Side-chain edits in a minibinder against Lachnospiraceae thioredoxin

The target was thioredoxin from Lachnospiraceae.

Target sequence: MVSLKSEDFENSVLNNNKLVMIDFYAVWCGPCKMVSPIIEEIAEEYKDVCDVFKLDIDVAPDVATKYNVLAVPTIIFFKDGKAVDTIVGAVPKTELVSKIEKYK

Starting binder sequence: DEEDEEELANYSESNIRIARMMLRIASEAEDEEEFAELFLEELREEAENGDDIYKQYYRLFMDPDSLEHNVRFMRRQFRRLIRILRRRLR

A model of the two together, with the target as the first chain:
């Protein structure tokens, strides 16, 4: 699972033909650490239909601001170059999978 | 102001409502700890009666390990929006 920098965002996310799921996180964020293993499971299980990335909001603050990330963890789904759905907070794996099935 | 209206269009109604909460609480709270406590209470009220997004924020902000950091982060993210909202109160 790849951690994005600002310079990678356009090609990895906006120019991507697949559904993209991004885990916006910070190193100071306890709940983010609880979500990370779930995100890694999904990245492997759904690699054929969804590319999964993470993004440190302190490393790429311009991206976090552009997409109105207001708290961490926040998970944003992108399809066809646009943000299509947002989940704020740590959620069960089943909720993330449900979103993947909806947008794939 | 025309620039302010254009920038406001970039924010959802829920983002604007949360920013208004923060603006109001900033006038009442004496420090960051009190700000976070008042903000959490306002989120709870919105979560009971509002959009699912408020339920998501409330659940996240209830975590004491990240409460003050996430409040500080959200205030940073809202800096421009709050400045616009403050101007429109005049």

All structures and outcomes here were computed predictions, not measurements from an assay.

The Tyr57Gln variant was predicted to bind far less tightly than the starting design, which remained the parent sequence. Tyr57, in the binder's fourth helix, had rested against the target's Leu70, Ala71 and Val88. With glutamine there, the binder could not be placed reliably on the target. A flexible, polar amide was probably a poor substitute for a broad aromatic ring on this nonpolar patch.

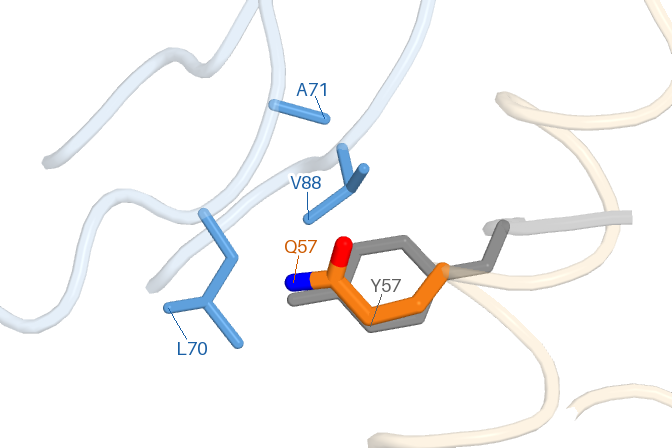
Tyr57Gln, with the old side chain in gray, the new one in orange, and target residues Leu70, Ala71 and Val88 in blue. The close-ups each come from a single predicted structure, whose polar contacts are dashed; the discussion ignores those that don't recur across predictions.

The Phe78Leu variant, set against the parent sequence, was a far stronger binder in the prediction, and the edit was carried forward. In the binder's fifth helix, both the old ring and the new leucine lay against the target's Leu70, while elsewhere the binder's Leu60 lost touch with target Ala71. These contacts did not explain so large a gain, although the smaller leucine may have fitted more easily while keeping the site hydrophobic.

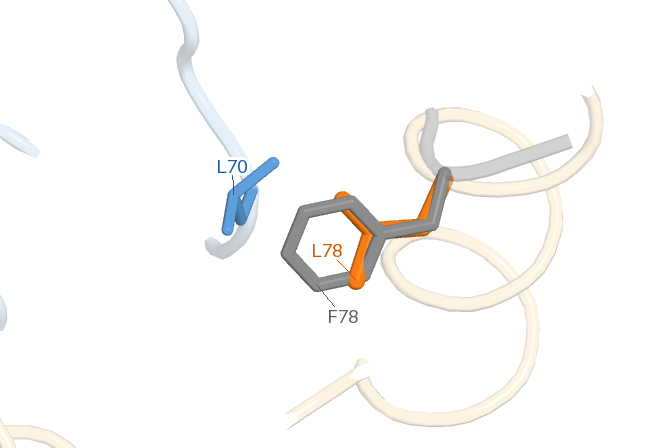
Phe78Leu beside the target's Leu70.

Together, Asn15Ile and Arg76Asp made predicted binding weaker, and neither was kept. In the binder's second helix, position 15 exchanged a hydrogen bond to target Asn68 for nonpolar contact with target Leu70. In the fifth helix, Arg76 had formed a salt bridge with target Asp58, whereas aspartate found no lasting partner. Contacts also shifted at the binder's Leu60, Phe61 and Ser66. A negative charge near Asp58 may have been unfavorable, but the decline could not be assigned to either edit alone.

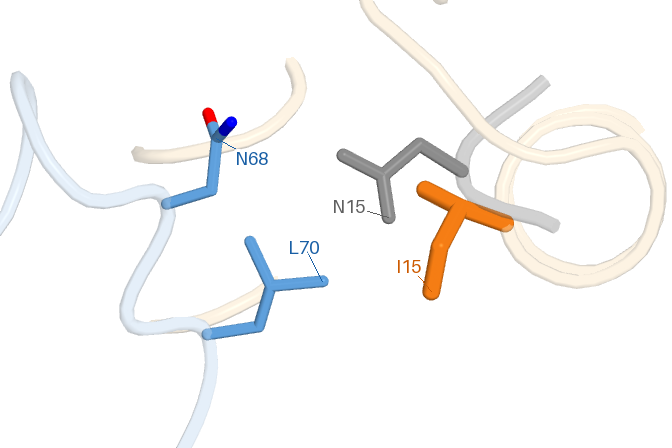
Asn15Ile with the target's Asn68 and Leu70.

Given Asn70Gln, binding was expected to improve, and this variant became the parent sequence. Like asparagine, glutamine at this fifth-helix position leaned on the target's Trp28 and hydrogen-bonded to the backbone of its Val72, though it no longer met Ala71. The binder's Ile53 gained contact with target Val88, and its Gln77 gained a hydrogen bond to the backbone of target Ala64. Meanwhile binder Gln56 lost its bond to the Val88 backbone, and binder Ser66 left target Pro31. The extra methylene may have preserved the amide's hydrogen bond while letting the neighboring residues settle more favorably.

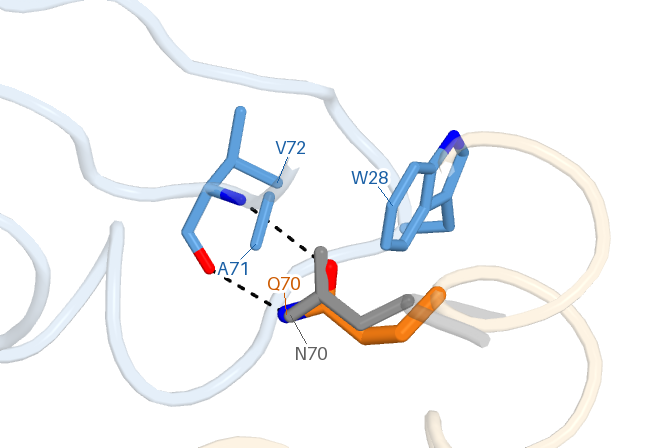
Asn70Gln with the target's Trp28, Ala71 and Val72.

Introducing Arg76Lys brought no appreciable shift in modelled binding, so arginine stayed. Lysine kept the positive charge but lost the salt bridge to target Asp58 and only grazed target Pro61. The bridge therefore seemed to contribute little, and its loss alone was unlikely to explain the earlier decline with Asn15Ile and Arg76Asp.

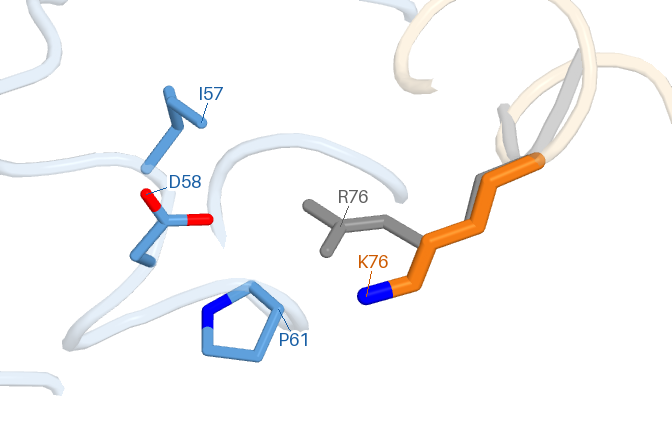
Arg76Lys with the target's Ile57, Asp58 and Pro61.

The variant combining Asn15Val and Leu60Phe was predicted to bind far less tightly than the parent sequence and was set aside. Valine settled against target Leu70, which Asn15 had only brushed. In the fourth helix, Leu60 had touched the target's Pro31, Val72 and Gly89; phenylalanine left Pro31 and added Ala71, Pro73 and Val88, while the binder's Ile53 came away from Val88. The rigid ring may have crowded the site, or the β-branched valine may have strained its helix, but the pairing left the cause open.

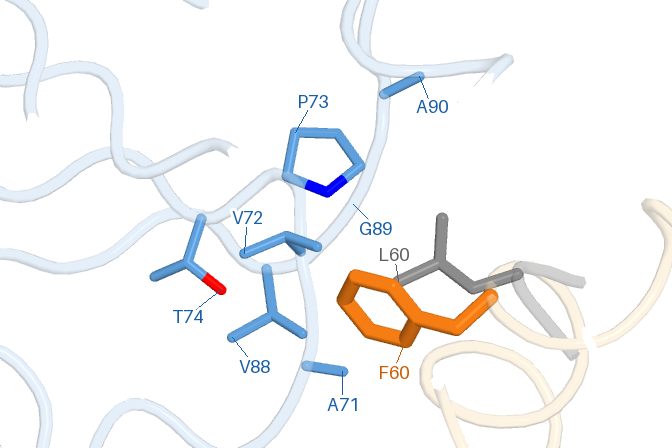
Leu60Phe with target residues including Ala71, Val72, Pro73, Val88 and Gly89.

Compared with the parent sequence, the Phe73Val variant was a far weaker predicted binder, and phenylalanine was retained. From the fifth helix, its ring had spanned the target's Trp28, Ile57, Val69, Leu70 and Ala71. Valine made no persistent contact, the binder shifted on the target, and the salt bridge from binder Arg76 to target Asp58 disappeared. Hydrophobic character alone was apparently insufficient without the ring's reach and breadth.

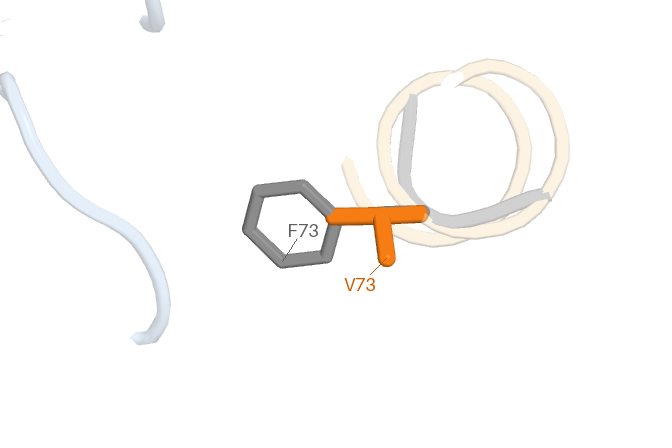
Phe73Val, with the old binder laid onto the new pose and no target residue near enough to be drawn.

Gln70Trp made computed binding far weaker and was discarded. Glutamine had lain against target Trp28 and bonded to the backbone of target Val72, whereas the tryptophan variant yielded no dependable arrangement of the complex. The bulky indole probably could neither fit the same space nor reproduce the amide's hydrogen bond.

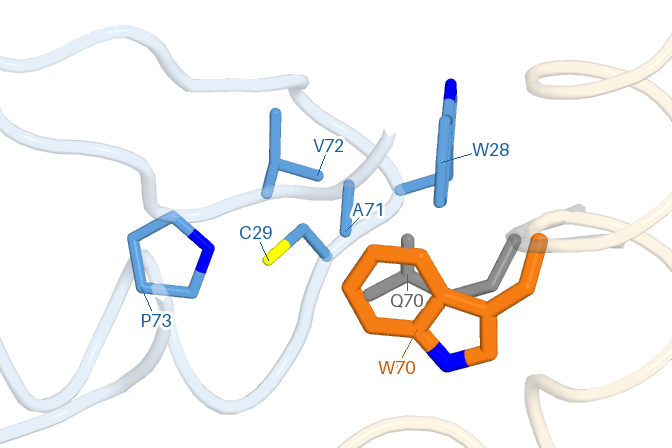
Gln70Trp with the target's Trp28, Cys29, Ala71, Val72 and Pro73.

With Met74Leu, the expected binding was diminished, so methionine remained. Either side chain reached target Leu70 from the fifth helix, but in the variant the binder's Ile53 lost contact with target Val88. An unbranched, flexible methionine may have adapted to the surface in a way that the branched leucine could not, despite their similar size.

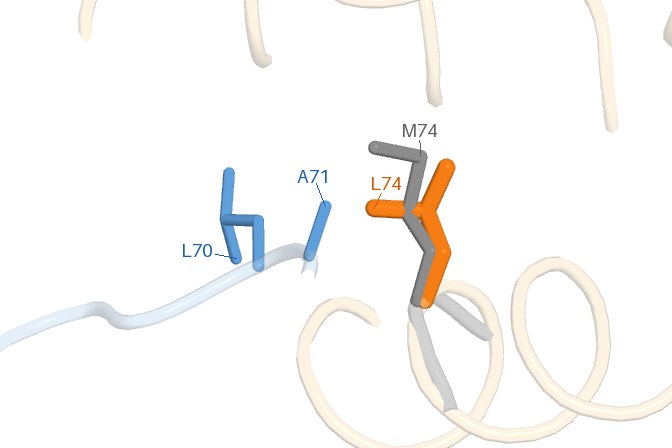
Met74Leu with the target's Leu70 and Ala71.

Introducing Gln70Phe produced a large decline in predicted binding, and the parent sequence stood. The ring made contact with the target's Trp28, Pro31 and Val72, but it could not form the hydrogen bond to the Val72 backbone. Both amides tried here had made that bond and both aromatics had fared badly, which suggested that this stretch of target backbone favored a slim polar partner over added nonpolar surface.

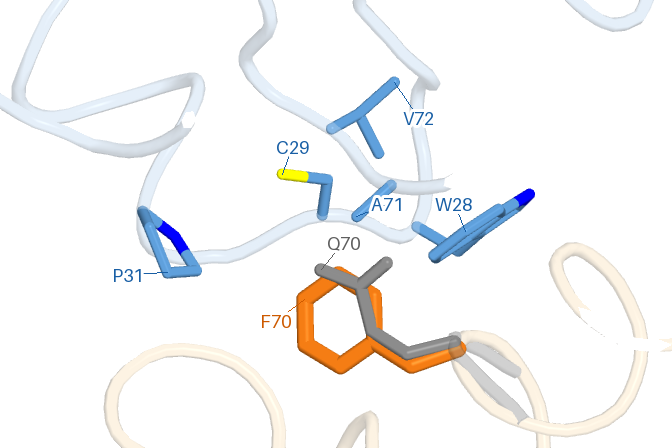
Gln70Phe with the target's Trp28, Cys29, Pro31, Ala71 and Val72.

The Asp63Met variant was modelled as binding about as tightly as the parent sequence and was not adopted. Asp63, in a binder loop, had scarcely reached target Pro31, while methionine lay against both Pro31 and Met34 of the target. Binder Gln56 regained its hydrogen bond to the target's Val88 backbone and binder Gln70 added packing against Val72, but binder Gln77 lost its bond to Ala64. These changes may have cancelled out, or the new loop contacts may have been worth little.

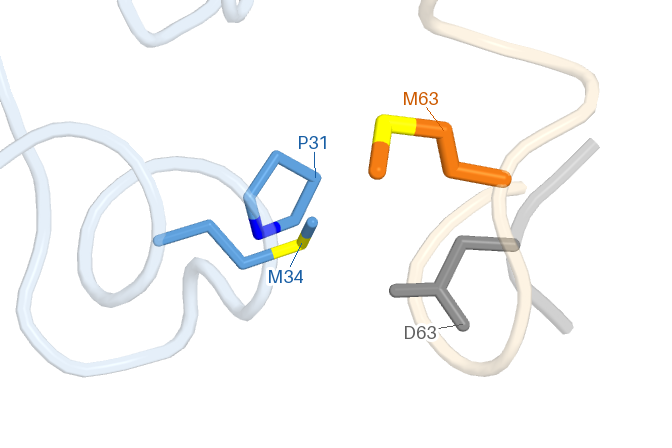
Asp63Met with the target's Pro31 and Met34.

The Leu60Met variant, set against the parent sequence, was a roughly equivalent binder in the prediction, and leucine stayed. Methionine gave up the target's Pro31, kept Val72 and Gly89, and added Ala71, Pro73 and Val88; the binder's Gln70 also picked up Ala71. Phenylalanine at position 60 had touched the same target residues in a variant that fared far worse, so the identity of the contacts alone was a poor guide to the outcome.

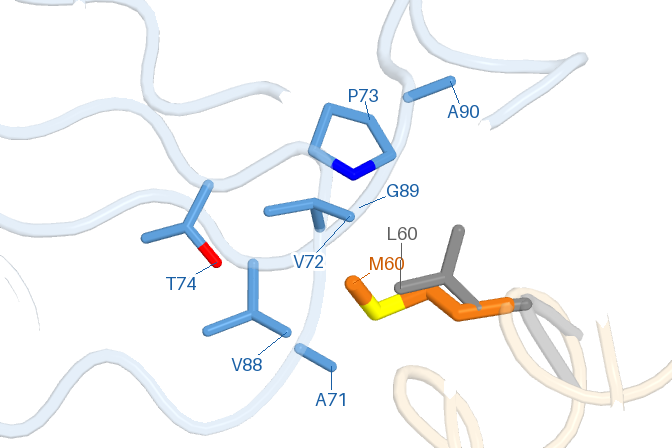
Leu60Met with target residues including Ala71, Val72, Pro73, Val88 and Gly89.

Gln77Val made predicted binding weaker and was not kept. From the fifth helix, glutamine had hydrogen-bonded to the target's Thr65 and to the backbone of its Ala64 and Val69, while also touching Leu70. Valine offered only packing, against Thr65, Asn68, Val69 and Leu70, and the binder's Phe73 traded target Trp28 for Ala64. The new nonpolar contacts probably failed to repay the lost hydrogen bonds.

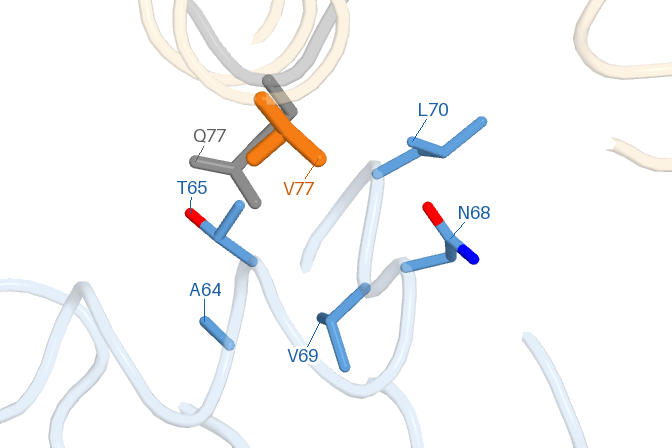
Gln77Val with the target's Ala64, Thr65, Asn68, Val69 and Leu70.

Given Leu78Thr, binding was expected to diminish, and leucine was retained. Threonine still touched target Leu70, and the binder even gained contacts, from Tyr11 to target Asn68 and from Asn15 and Ile18 to Leu70. A small, polar side chain probably covered Leu70 less well. Taken with Phe78Leu, this pointed to a preference for a medium-sized aliphatic residue.

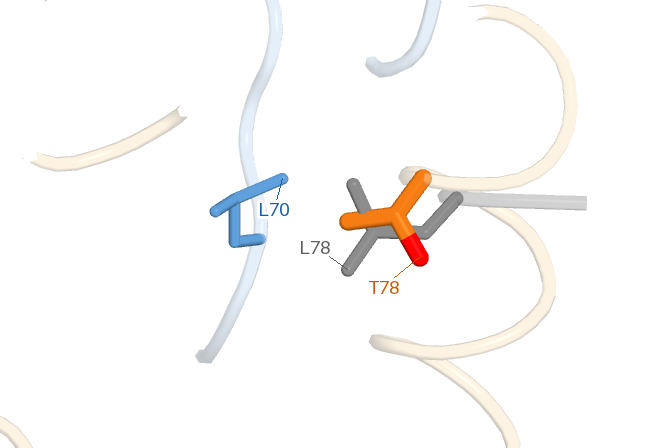
Leu78Thr beside the target's Leu70.

Introducing Tyr54Phe gave essentially no shift in computed binding, and the parent sequence was unchanged. Neither ring at this fourth-helix position made sustained contact with the target, so the hydroxyl group appeared to matter little to the interface.

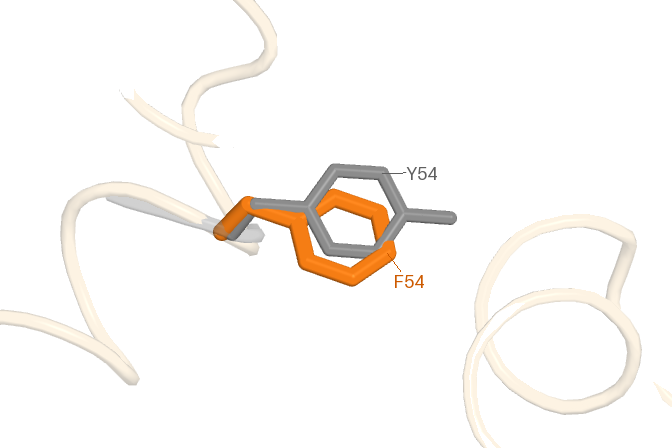
Tyr54Phe, with no target residue near enough to be drawn.

The variant combining Asn15Met and Leu60Ile was predicted to bind more tightly than the parent sequence, and both edits were carried forward. Where Asn15 had only skimmed target Leu70, methionine rested against both Asn68 and Leu70. Isoleucine at position 60 kept the target's Gly89 but exchanged Pro31 and Val72 for Ala71 and Val88. Better nonpolar coverage around Leu70 and Val88 was a plausible reason, although neither edit was tested alone.

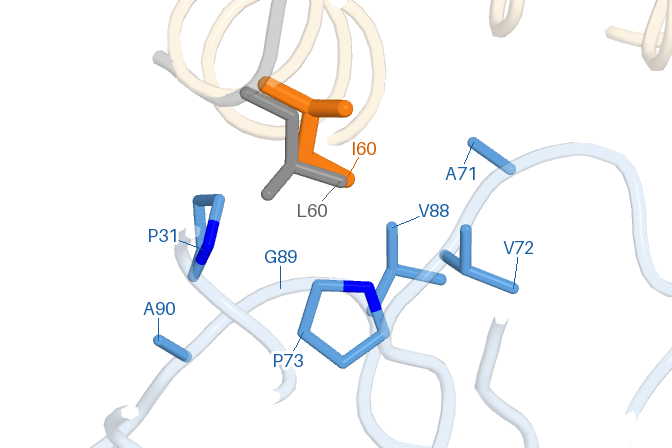
Leu60Ile with target residues including Pro31, Ala71, Val72, Val88 and Gly89.

Beside this parent sequence, the Tyr57Ala variant was a far weaker predicted binder, and tyrosine stayed. Alanine held none of the ring's contacts with the target's Leu70, Ala71 and Val88. The binder's Ile53 and Gln56 also parted from Val88, and its Arg76 lost a hydrogen bond to the backbone of target Ile57. As with Tyr57Gln, the result suggested that the ring both covered a hydrophobic patch and steadied the surrounding interface.

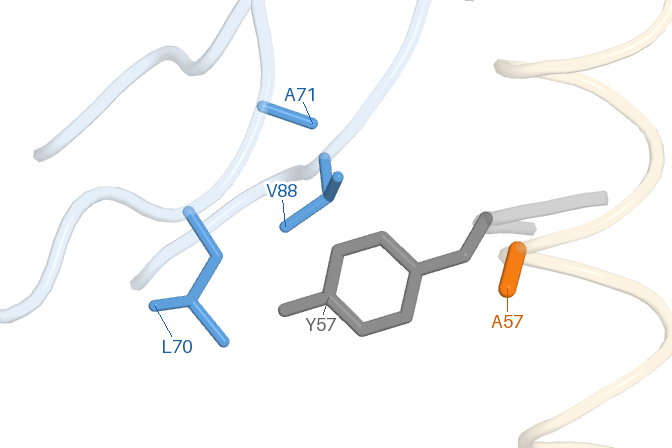
Tyr57Ala with the target's Leu70, Ala71 and Val88.

Leu43Val made modelled binding weaker and was rejected. Position 43, in the binder's third helix, had no regular contact with the target before or after, yet the binder's Phe61 lost its contact with target Ala71. The effect was presumably indirect, perhaps because the shorter, β-branched valine disturbed the binder's own packing.

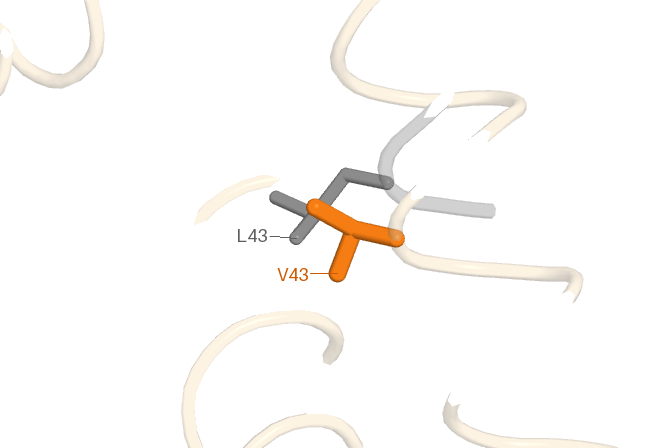
Leu43Val, with no target residue near enough to be drawn.

The best design overall carried Asn15Met, Leu60Ile, Asn70Gln and Phe78Leu. It was predicted to bind far better than the starting design, and its interface was modelled with confidence.

Final binder sequence: DEEDEEELANYSESMIRIARMMLRIASEAEDEEEFAELFLEELREEAENGDDIYKQYYRIFMDPDSLEHQVRFMRRQLRRLIRILRRRLR

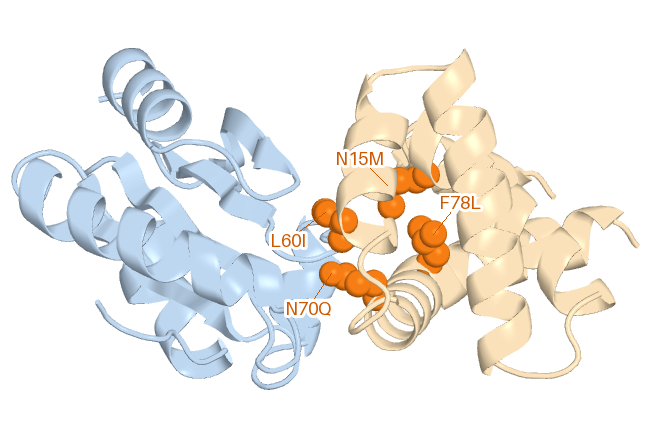
The whole final complex, with the target in pale blue, the binder in pale orange, and the side chains that differ from the start as orange spheres.

The predictions favored a binder whose fourth and fifth helices covered the target's Trp28, Leu70, Ala71 and Val88. Aromatic rings at binder positions 57 and 73 appeared to anchor this interface. Around target Leu70, the preferred residues were a flexible methionine at 74 and a medium-sized leucine at 78, while methionine at 15 and isoleucine at 60 were favored as a pair. Where the target offered backbone hydrogen bonds, at Val72 and at Ala64 and Val69, glutamines at binder positions 70 and 77 served best among the residues tried.

The predictions were largely indifferent to the hydroxyl at binder position 54, to methionine at 60 or 63, and to lysine in place of arginine at 76. They disfavored removing the anchoring rings, putting aromatics at 70 or valine at 77, using leucine at 74 or a bulkier or polar residue at 78, and shortening Leu43 away from the interface. Asn15Ile with Arg76Asp, and Asn15Val with Leu60Phe, were combinations to avoid. On this target, predicted binding seemed to depend more on the shape and polarity of each side chain than on how widely it touched the surface.